Minibinder variants against a glycosyltransferase 2-like domain-containing protein

The target is a glycosyltransferase 2-like domain-containing protein.

Target sequence: MKKTIIVMPVANEETTMGGIIEKILALPYDNLYLYPVMDNYSTDGTRAIIEKYEKKTDRVKLIFYKESYGVISCYLEGFRHALKDGAERVIEMDGGGSHLPEEIPRFIEKLDEGYDCVWGSRFVEGGGISHHPLYRRILSSGGTILANVVLGTRLKDMTSGFEGFQRYVLEDLKLDQFLSTGHMYQTEMRYYCRNYRTVEVPIHYVGSESSFRFQVVAEALRILFQLKKAGKTIYRDSGKSTTDKQLPGKKKSGKK

Starting binder sequence: GNSAYRLPDEEVQDLLDLLERKLRAHFAEASKGEGWTEADQDAMVKYIVTITTALLAYVQKEAE

Here is the predicted structure of the unmutated complex.
């Protein structure tokens, strides 16, 4: 199995973290590693639990990120560490129990088949969300369809944070060039990767969505239009990456 | 910069028209598992399009 590192931002999960680690370590893979990424927002016993496992196995490595500006920065810092440590594949997932460790094999299977990116999807056949009221399901569907219409994509789930990548995808992205610092990060990622060979896999999301807010939706629309105008993309062409080309994102917008 | 996300009004309208068509197709398919009437589907589509139109007008005005 190719070296695979799970990048998992986590904070204040002392009641669930041990169980999640045990489930991941119990998966039948001998080259699967877990990199929990923490920052100063976490103030409970979560760190001590992770450090206990880190002392027991080299398959768990705590990443502490002092310069964090939130969960997105923790994902990006985790990716940098994974690449430095020779990951051939990276899987990102939430550390709070919302993403199920038993679904990790679905991502590894698709990466083994040669897909460049694997998107966890709550809305494909076999996917789902626990405790998701009808009006939230309608709004979520509307938001996804809007994102696809604006961006010219065809994904069922534009915002799930359970994702898998080949190493070269993350190298091609130049991880310091993302516009989003919040909710639109996952949509931005999918947009940049739209010309890679990508696939959605079913996931069951355990949890509830946060409150709907006008300013959050307005920010999402700004980001969507900004992405559309910039047209930034990365793709592989006949066994070569196109990331050696200047991406059309922020820099292309600035050329005008 | 306001130009970073400003789109021509005609393009915004084309997006809203396409959004409506995609929403109608989506809810028609989803209704098979949910039991929604045609009236329920129409109400859901109109609600989303109305809110989206208002939000896009706000965002586009801000970008001017």
């Amino acid at each position: 199995m190719k070296k695979t590192i799970i990048v998992m931002p986590v904070a204040n999960e002392e009641t669930t973290m041990g169980g999640i680690i045990e489930k991941i370590l119990a998966l039948p893979y001998d080259n699967l590693y877990l990199y929990p990424v923490m920052d100063n927002y976490s103030t409970d016993g979560t760190r001590a639990i992770i450090e206990k496992y880190e002392k027991k196995t080299d398959r768990v490595k705590l990443i502490f990120y002092k310069e964090s500006y939130g969960v997105i920065s923790c994902y990006l810092e985790g990716f940098r560490h994974a690449l430095k440590d020779g990951a051939e594949r990276v899987i990102e997932m939430d550390g709070g129990g919302s993403h199920l460790p038993e679904e990790i094999p679905r991502f590894i299977e698709k990466l083994d088949e040669g897909y460049d990116c694997v998107w966890g999807s709550r809305f494909v056949e076999g996917g789902g969300i626990s405790h998701h009221p009808l009006y939230r399901r309608i709004l979520s569907s509307g938001g996804t369809i809007l994102a696809n219409v604006v961006l010219g994509t065809r994904l069922k789930d534009m915002t799930s944070g359970f994702e898998g990548f080949q190493r070269y995808v993350l190298e091609d992205l130049k991880l310091d060039q993302f516009l989003s610092t919040g909710h639109m990060y996952q949509t931005e990622m999918r947009y940049y990767c739209r010309n890679y060979r990508t696939v959605e896999v079913p996931i069951h999301y355990v949890g509830s969505e946060s409150s709907f807010r006008f300013q959050v939706v307005a920010e999402a629309l700004r980001i969507l239009f900004q992405l559309k105008k910039a047209g930034k993309t990365i793709y592989r062409d006949s066994g070569k990456s196109t990331t050696d080309k200047q991406l059309p994102g922020k820099k292309k917008s600035g050329k005008k | 910069g306001n130009s970073a996300y400003r789109l021509p009004d005609e393009e915004v309208q084309d997006l809203l028209d396409l959004l409506e068509r995609k929403l109608r197709a989506h809810f028609a398919e989803a209704s098979k598992g949910e039991g929604w009437t045609e009236a329920d589907q129409d109400a859901m589509v109109k609600y989303i399009v109305t809110i989206t139109t208002a939000l896009l007008a706000y965002v586009q005005k801000e970008a001017e």

Every structure here, and every gain, loss or unchanged result, is a computed estimate rather than a measurement.

Does A to V at position 4 make the starting design a better binder, a worse one or an equivalent one?

Prediction: A far worse binder. A4, in the binder's N-terminal loop, rests against target Q226. With valine there, the complex cannot be modelled reliably, so no new contacts are available to explain the drop. The starting design remains the baseline.

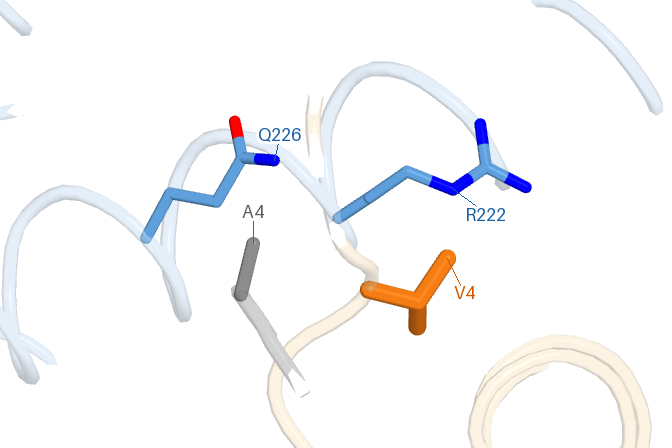
A to V at position 4 near target R222 and Q226, with the old side chain gray, the new one orange and target residues blue. These views use one predicted model apiece and draw its polar contacts as dashes; a bond that most other predictions lack is treated as absent in the text.

True or false: V to A at position 59 is predicted to strengthen binding?

Prediction: False; binding gets much weaker. V59, in the binder's second helix, lies against target A218, L221 and R222. The alanine design has no dependable placement on the target, perhaps because a lone methyl group cannot fill the space valine occupies. V59 stays.

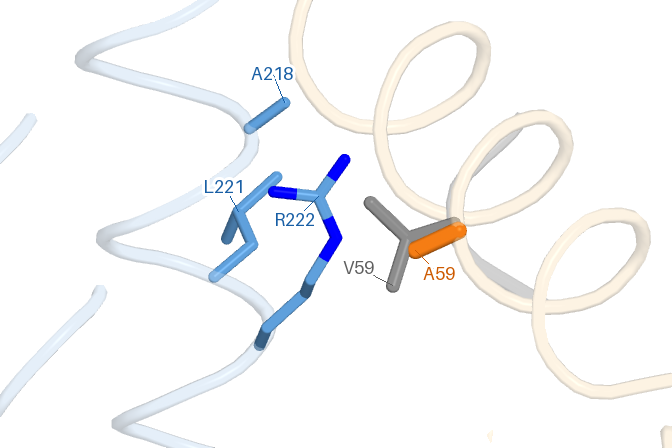
V to A at position 59, overlaid on the earlier design's pose, with target A218, L221 and R222.

Briefly, what does E to H at position 11 do to binding?

Prediction: Impairs it severely. E11, in the binder's first helix, forms a salt bridge with target K228. Histidine lacks the negative charge for that pairing, a plausible cause, although the new design's position on the target is too uncertain to confirm it. E11 is retained.

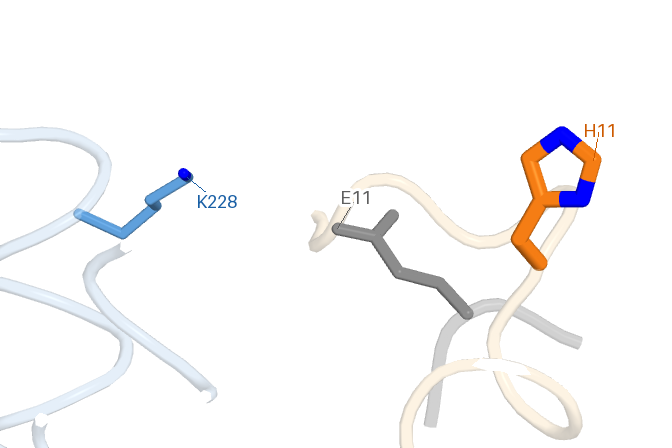
E to H at position 11, with target K228.

Is the binder better, worse or equivalent with L to F at position 19?

Prediction: Better. L19, in the binder's first helix, touches target I145 and L146. Phenylalanine keeps both and reaches G142, while binder L23 loses target I145 and binder I48 loses target G142. Glycine has no side chain, so it probably leaves a hollow that suits a ring of this size. This design becomes the baseline.

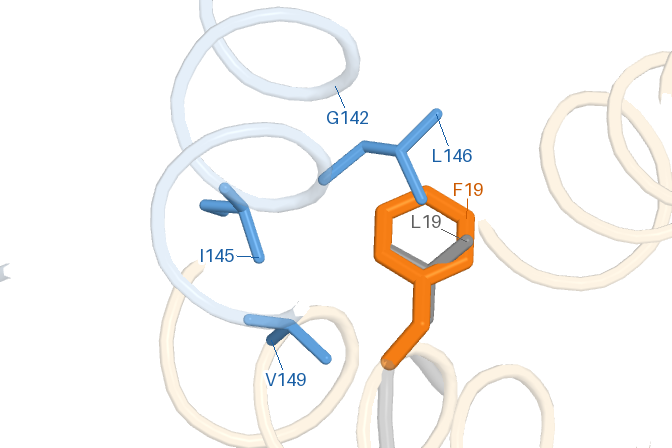
L to F at position 19, with target G142, I145, L146 and V149.

True or false: Y to I at position 5 is expected to tighten binding?

Prediction: False; binding weakens sharply. Y5, in the binder's N-terminal loop, lies across target R222, F225 and Q226, whereas isoleucine meets only K229. Binder N2 gains a backbone hydrogen bond to target Q226, but binder S3 and R6 lose theirs to K229, and binder A4 leaves Q226. Tyrosine seems to hold the surrounding loop in place. The baseline stands.

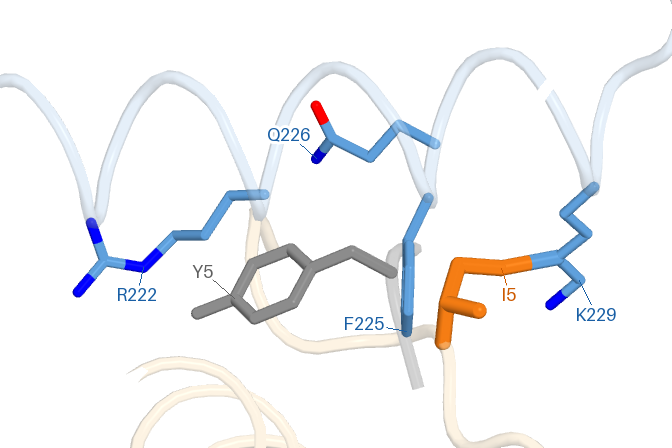
Y to I at position 5, with target R222, F225, Q226 and K229.

In short, how does Y to F at position 5 affect binding?

Prediction: Greatly impairs it. Of tyrosine's target partners, phenylalanine keeps only Q226. Binder S3, A4 and L15 lose their contacts with target K229, Q226 and V150 respectively, though binder E34 gains target L134. Only a hydroxyl has been removed, which suggests that it helps seat the ring, even though no hydrogen bond is identified for it. Y5 stays.

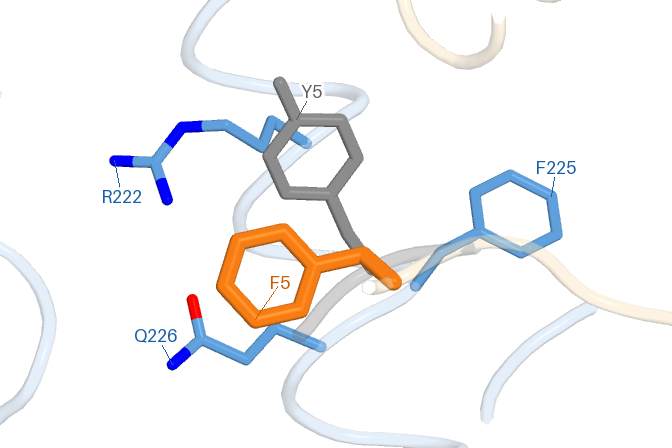
Y to F at position 5, with target R222, F225 and Q226.

Does F to V at position 27 give a better, worse or equivalent binder?

Prediction: A better binder. Both side chains touch target I138 from the binder's first helix, so the differences lie elsewhere. Binder E34 gains packing against target L134, and binder W36 and M44 reach target Y135. Binder K22, I48 and L55 lose target V149, I138 and L221 respectively. The smaller residue may let its neighbours settle closer to this end of the target helix. V27 joins F19 in the baseline.

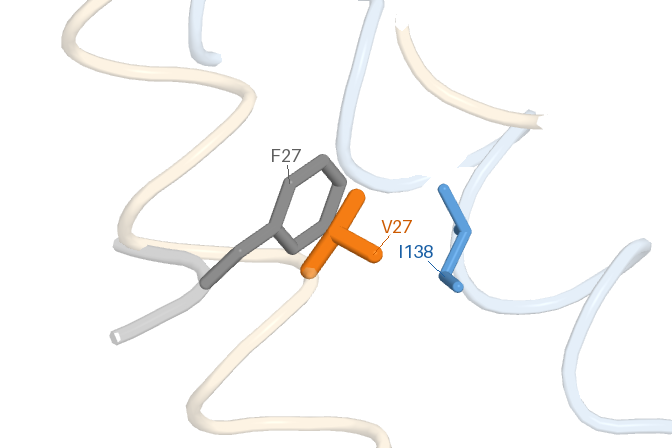
F to V at position 27, with target I138.

True or false: F to W at position 19 strengthens modelled binding?

Prediction: False; binding gets weaker. In this baseline, binder F19 contacts target I145, L146 and V149. Tryptophan keeps these and hydrogen bonds to the backbone of G142, while binder K22 and T52 add packing. However, the salt bridge from binder E11 to target K228 goes, and binder A4 and Y5 lose target Q226 and F225 respectively. The bulkier ring may shift the binder at the expense of its N-terminal contacts. F19 is kept.

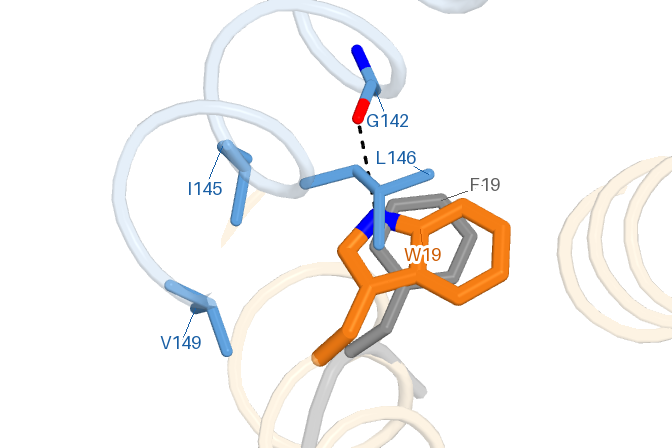
F to W at position 19, with target G142, I145, L146 and V149.

Briefly, what does L to D at position 56 mean for binding?

Prediction: A large loss. L56, in the binder's second helix, sits against target L221 and F225, which aspartate only grazes. Binder S3, A4 and Y5 also lose contact with target K229, Q226 and R222 respectively, although binder K22 regains target V149. A charged group is probably costly on this hydrophobic patch. The mutation is dropped.

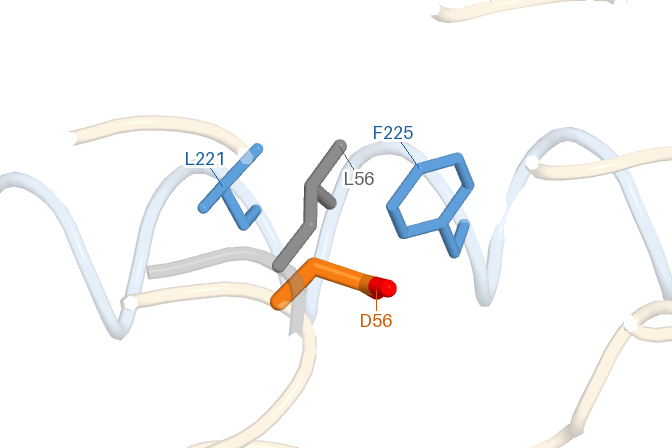
L to D at position 56, with target L221 and F225.

Better, worse or equivalent: how does the binder fare with Y to F at position 58?

Prediction: About equivalent. Y58, in the binder's second helix, leans on target F214. Phenylalanine gives up that contact and just brushes target R222, suggesting that neither the hydroxyl nor this particular packing contributes much. The baseline keeps Y58.

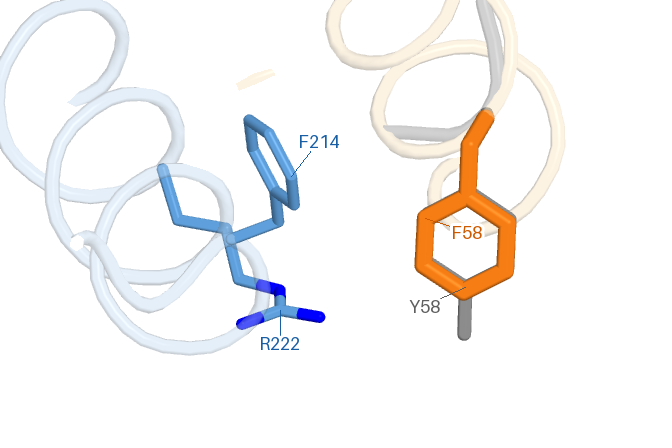
Y to F at position 58, with target F214 and R222.

True or false: L to A at position 55 is predicted to strengthen binding?

Prediction: True, binding improves. L55, in the binder's second helix, contacts target F214 and V217. Alanine keeps both and adds A218. Along the same helix, binder Y47, I48 and A54 gain target L139, F212 and F214 respectively. Trimming the side chain appears to let the helix lie closer to the target. A55 is carried forward with F19 and V27.

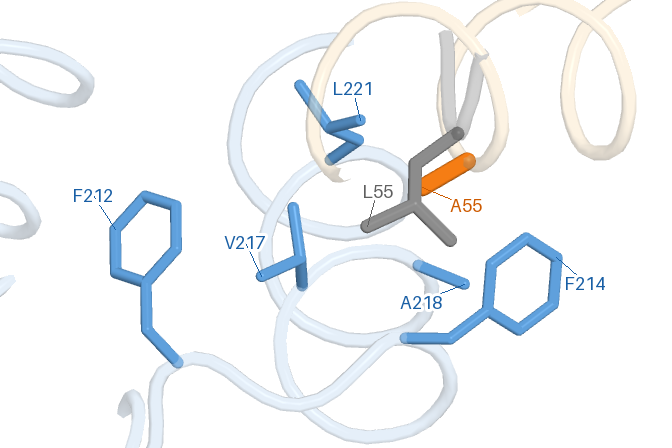
L to A at position 55, with target F212, F214, V217, A218 and L221.

In brief, what effect does A to E at position 4 have on binding?

Prediction: Essentially none. In this baseline, the binder's loop residue A4 only skims target F225, Q226 and K229. Glutamate forms a hydrogen bond to Q226, which may bring little because water competes for the same groups. Its tolerance suggests that size alone does not explain the valine result, though the baselines differ. A4 stays.

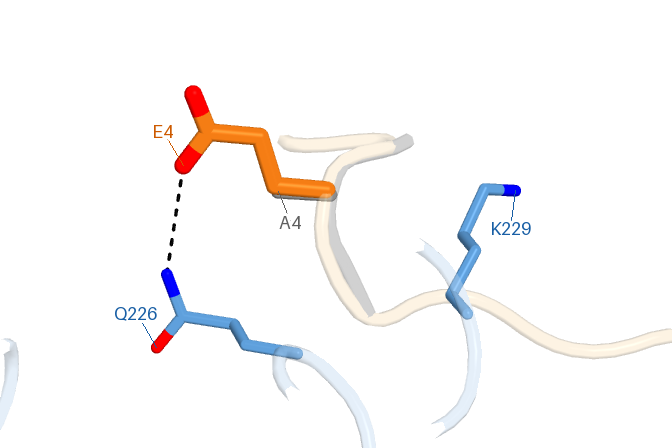
A to E at position 4, with target Q226 and K229.

Does A to I at position 54 leave the binder better, worse or equivalent?

Prediction: Roughly equivalent. Either residue meets target F214 from the binder's second helix, and binder L7 picks up a contact with target K229. There seems to be room for the larger side chain, but it finds no new partner. The baseline is unchanged.

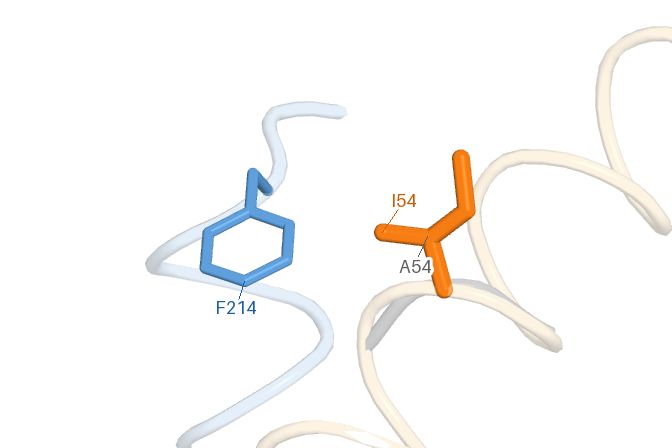
A to I at position 54, with target F214.

True or false: L to V at position 15 increases computed binding strength?

Prediction: False; binding is essentially unchanged. L15, in the binder's first helix, touches target V149 and F225. The shorter valine makes only glancing contact with V149 and V150, while binder Y47 gains target F212. That gain may offset the loss, or leucine's reach may matter little. L15 is retained.

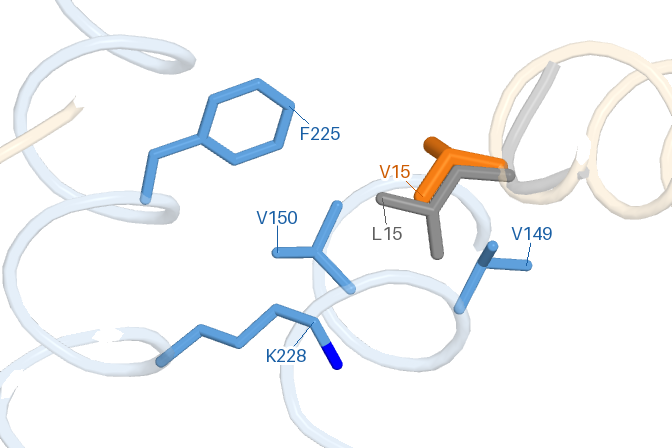
L to V at position 15, with target V149, V150, F225 and K228.

Briefly, how does L to V at position 7 change binding?

Prediction: Hardly at all. Both residues rest on target F225 from the binder's N-terminal loop. The salt bridge between binder E11 and target K228 disappears without a clear penalty, so its loss alone may not explain the histidine result at position 11. The baseline keeps L7.

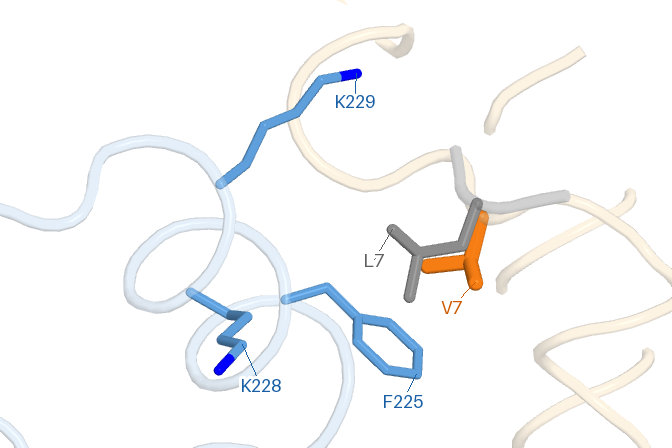
L to V at position 7, with target F225, K228 and K229.

The best design overall combines L to F at position 19, F to V at position 27 and L to A at position 55. It is predicted to bind far better than the start, and its interface is modelled with confidence.

Final binder sequence: GNSAYRLPDEEVQDLLDLFERKLRAHVAEASKGEGWTEADQDAMVKYIVTITTAALAYVQKEAE

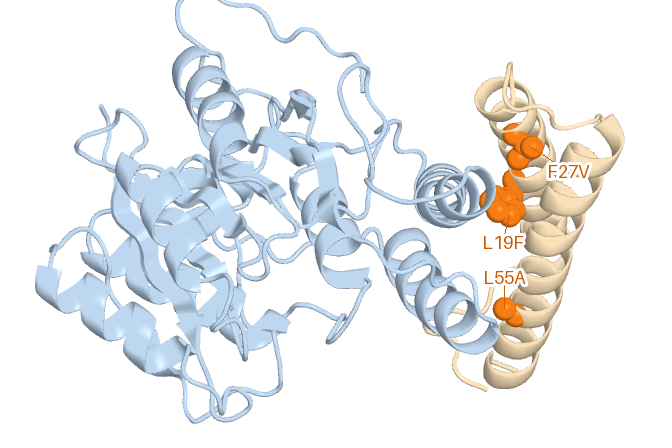
The final complex, with the target pale blue, the binder pale orange and side chains that differ from the start as orange spheres.

The predictions favor a binder that covers the target's hydrophobic helices with side chains of well-matched size. Binder position 19 does best with phenylalanine, ahead of leucine and tryptophan, against target I145, L146 and V149. Smaller residues are preferred at binder positions 27 and 55: valine beside target I138, and alanine against target F214, V217 and A218.

They also favor keeping binder Y5 across target R222, F225 and Q226, the hydrophobic binder residues L56 and V59 near target L221 and A218, and glutamate over histidine at binder position 11. Binder positions 7, 15, 54 and 58 tolerate the nonpolar replacements tried, and position 4 accepts glutamate. The choices predicted to cost most are valine at 4, isoleucine or phenylalanine at 5, histidine at 11, aspartate at 56 and alanine at 59.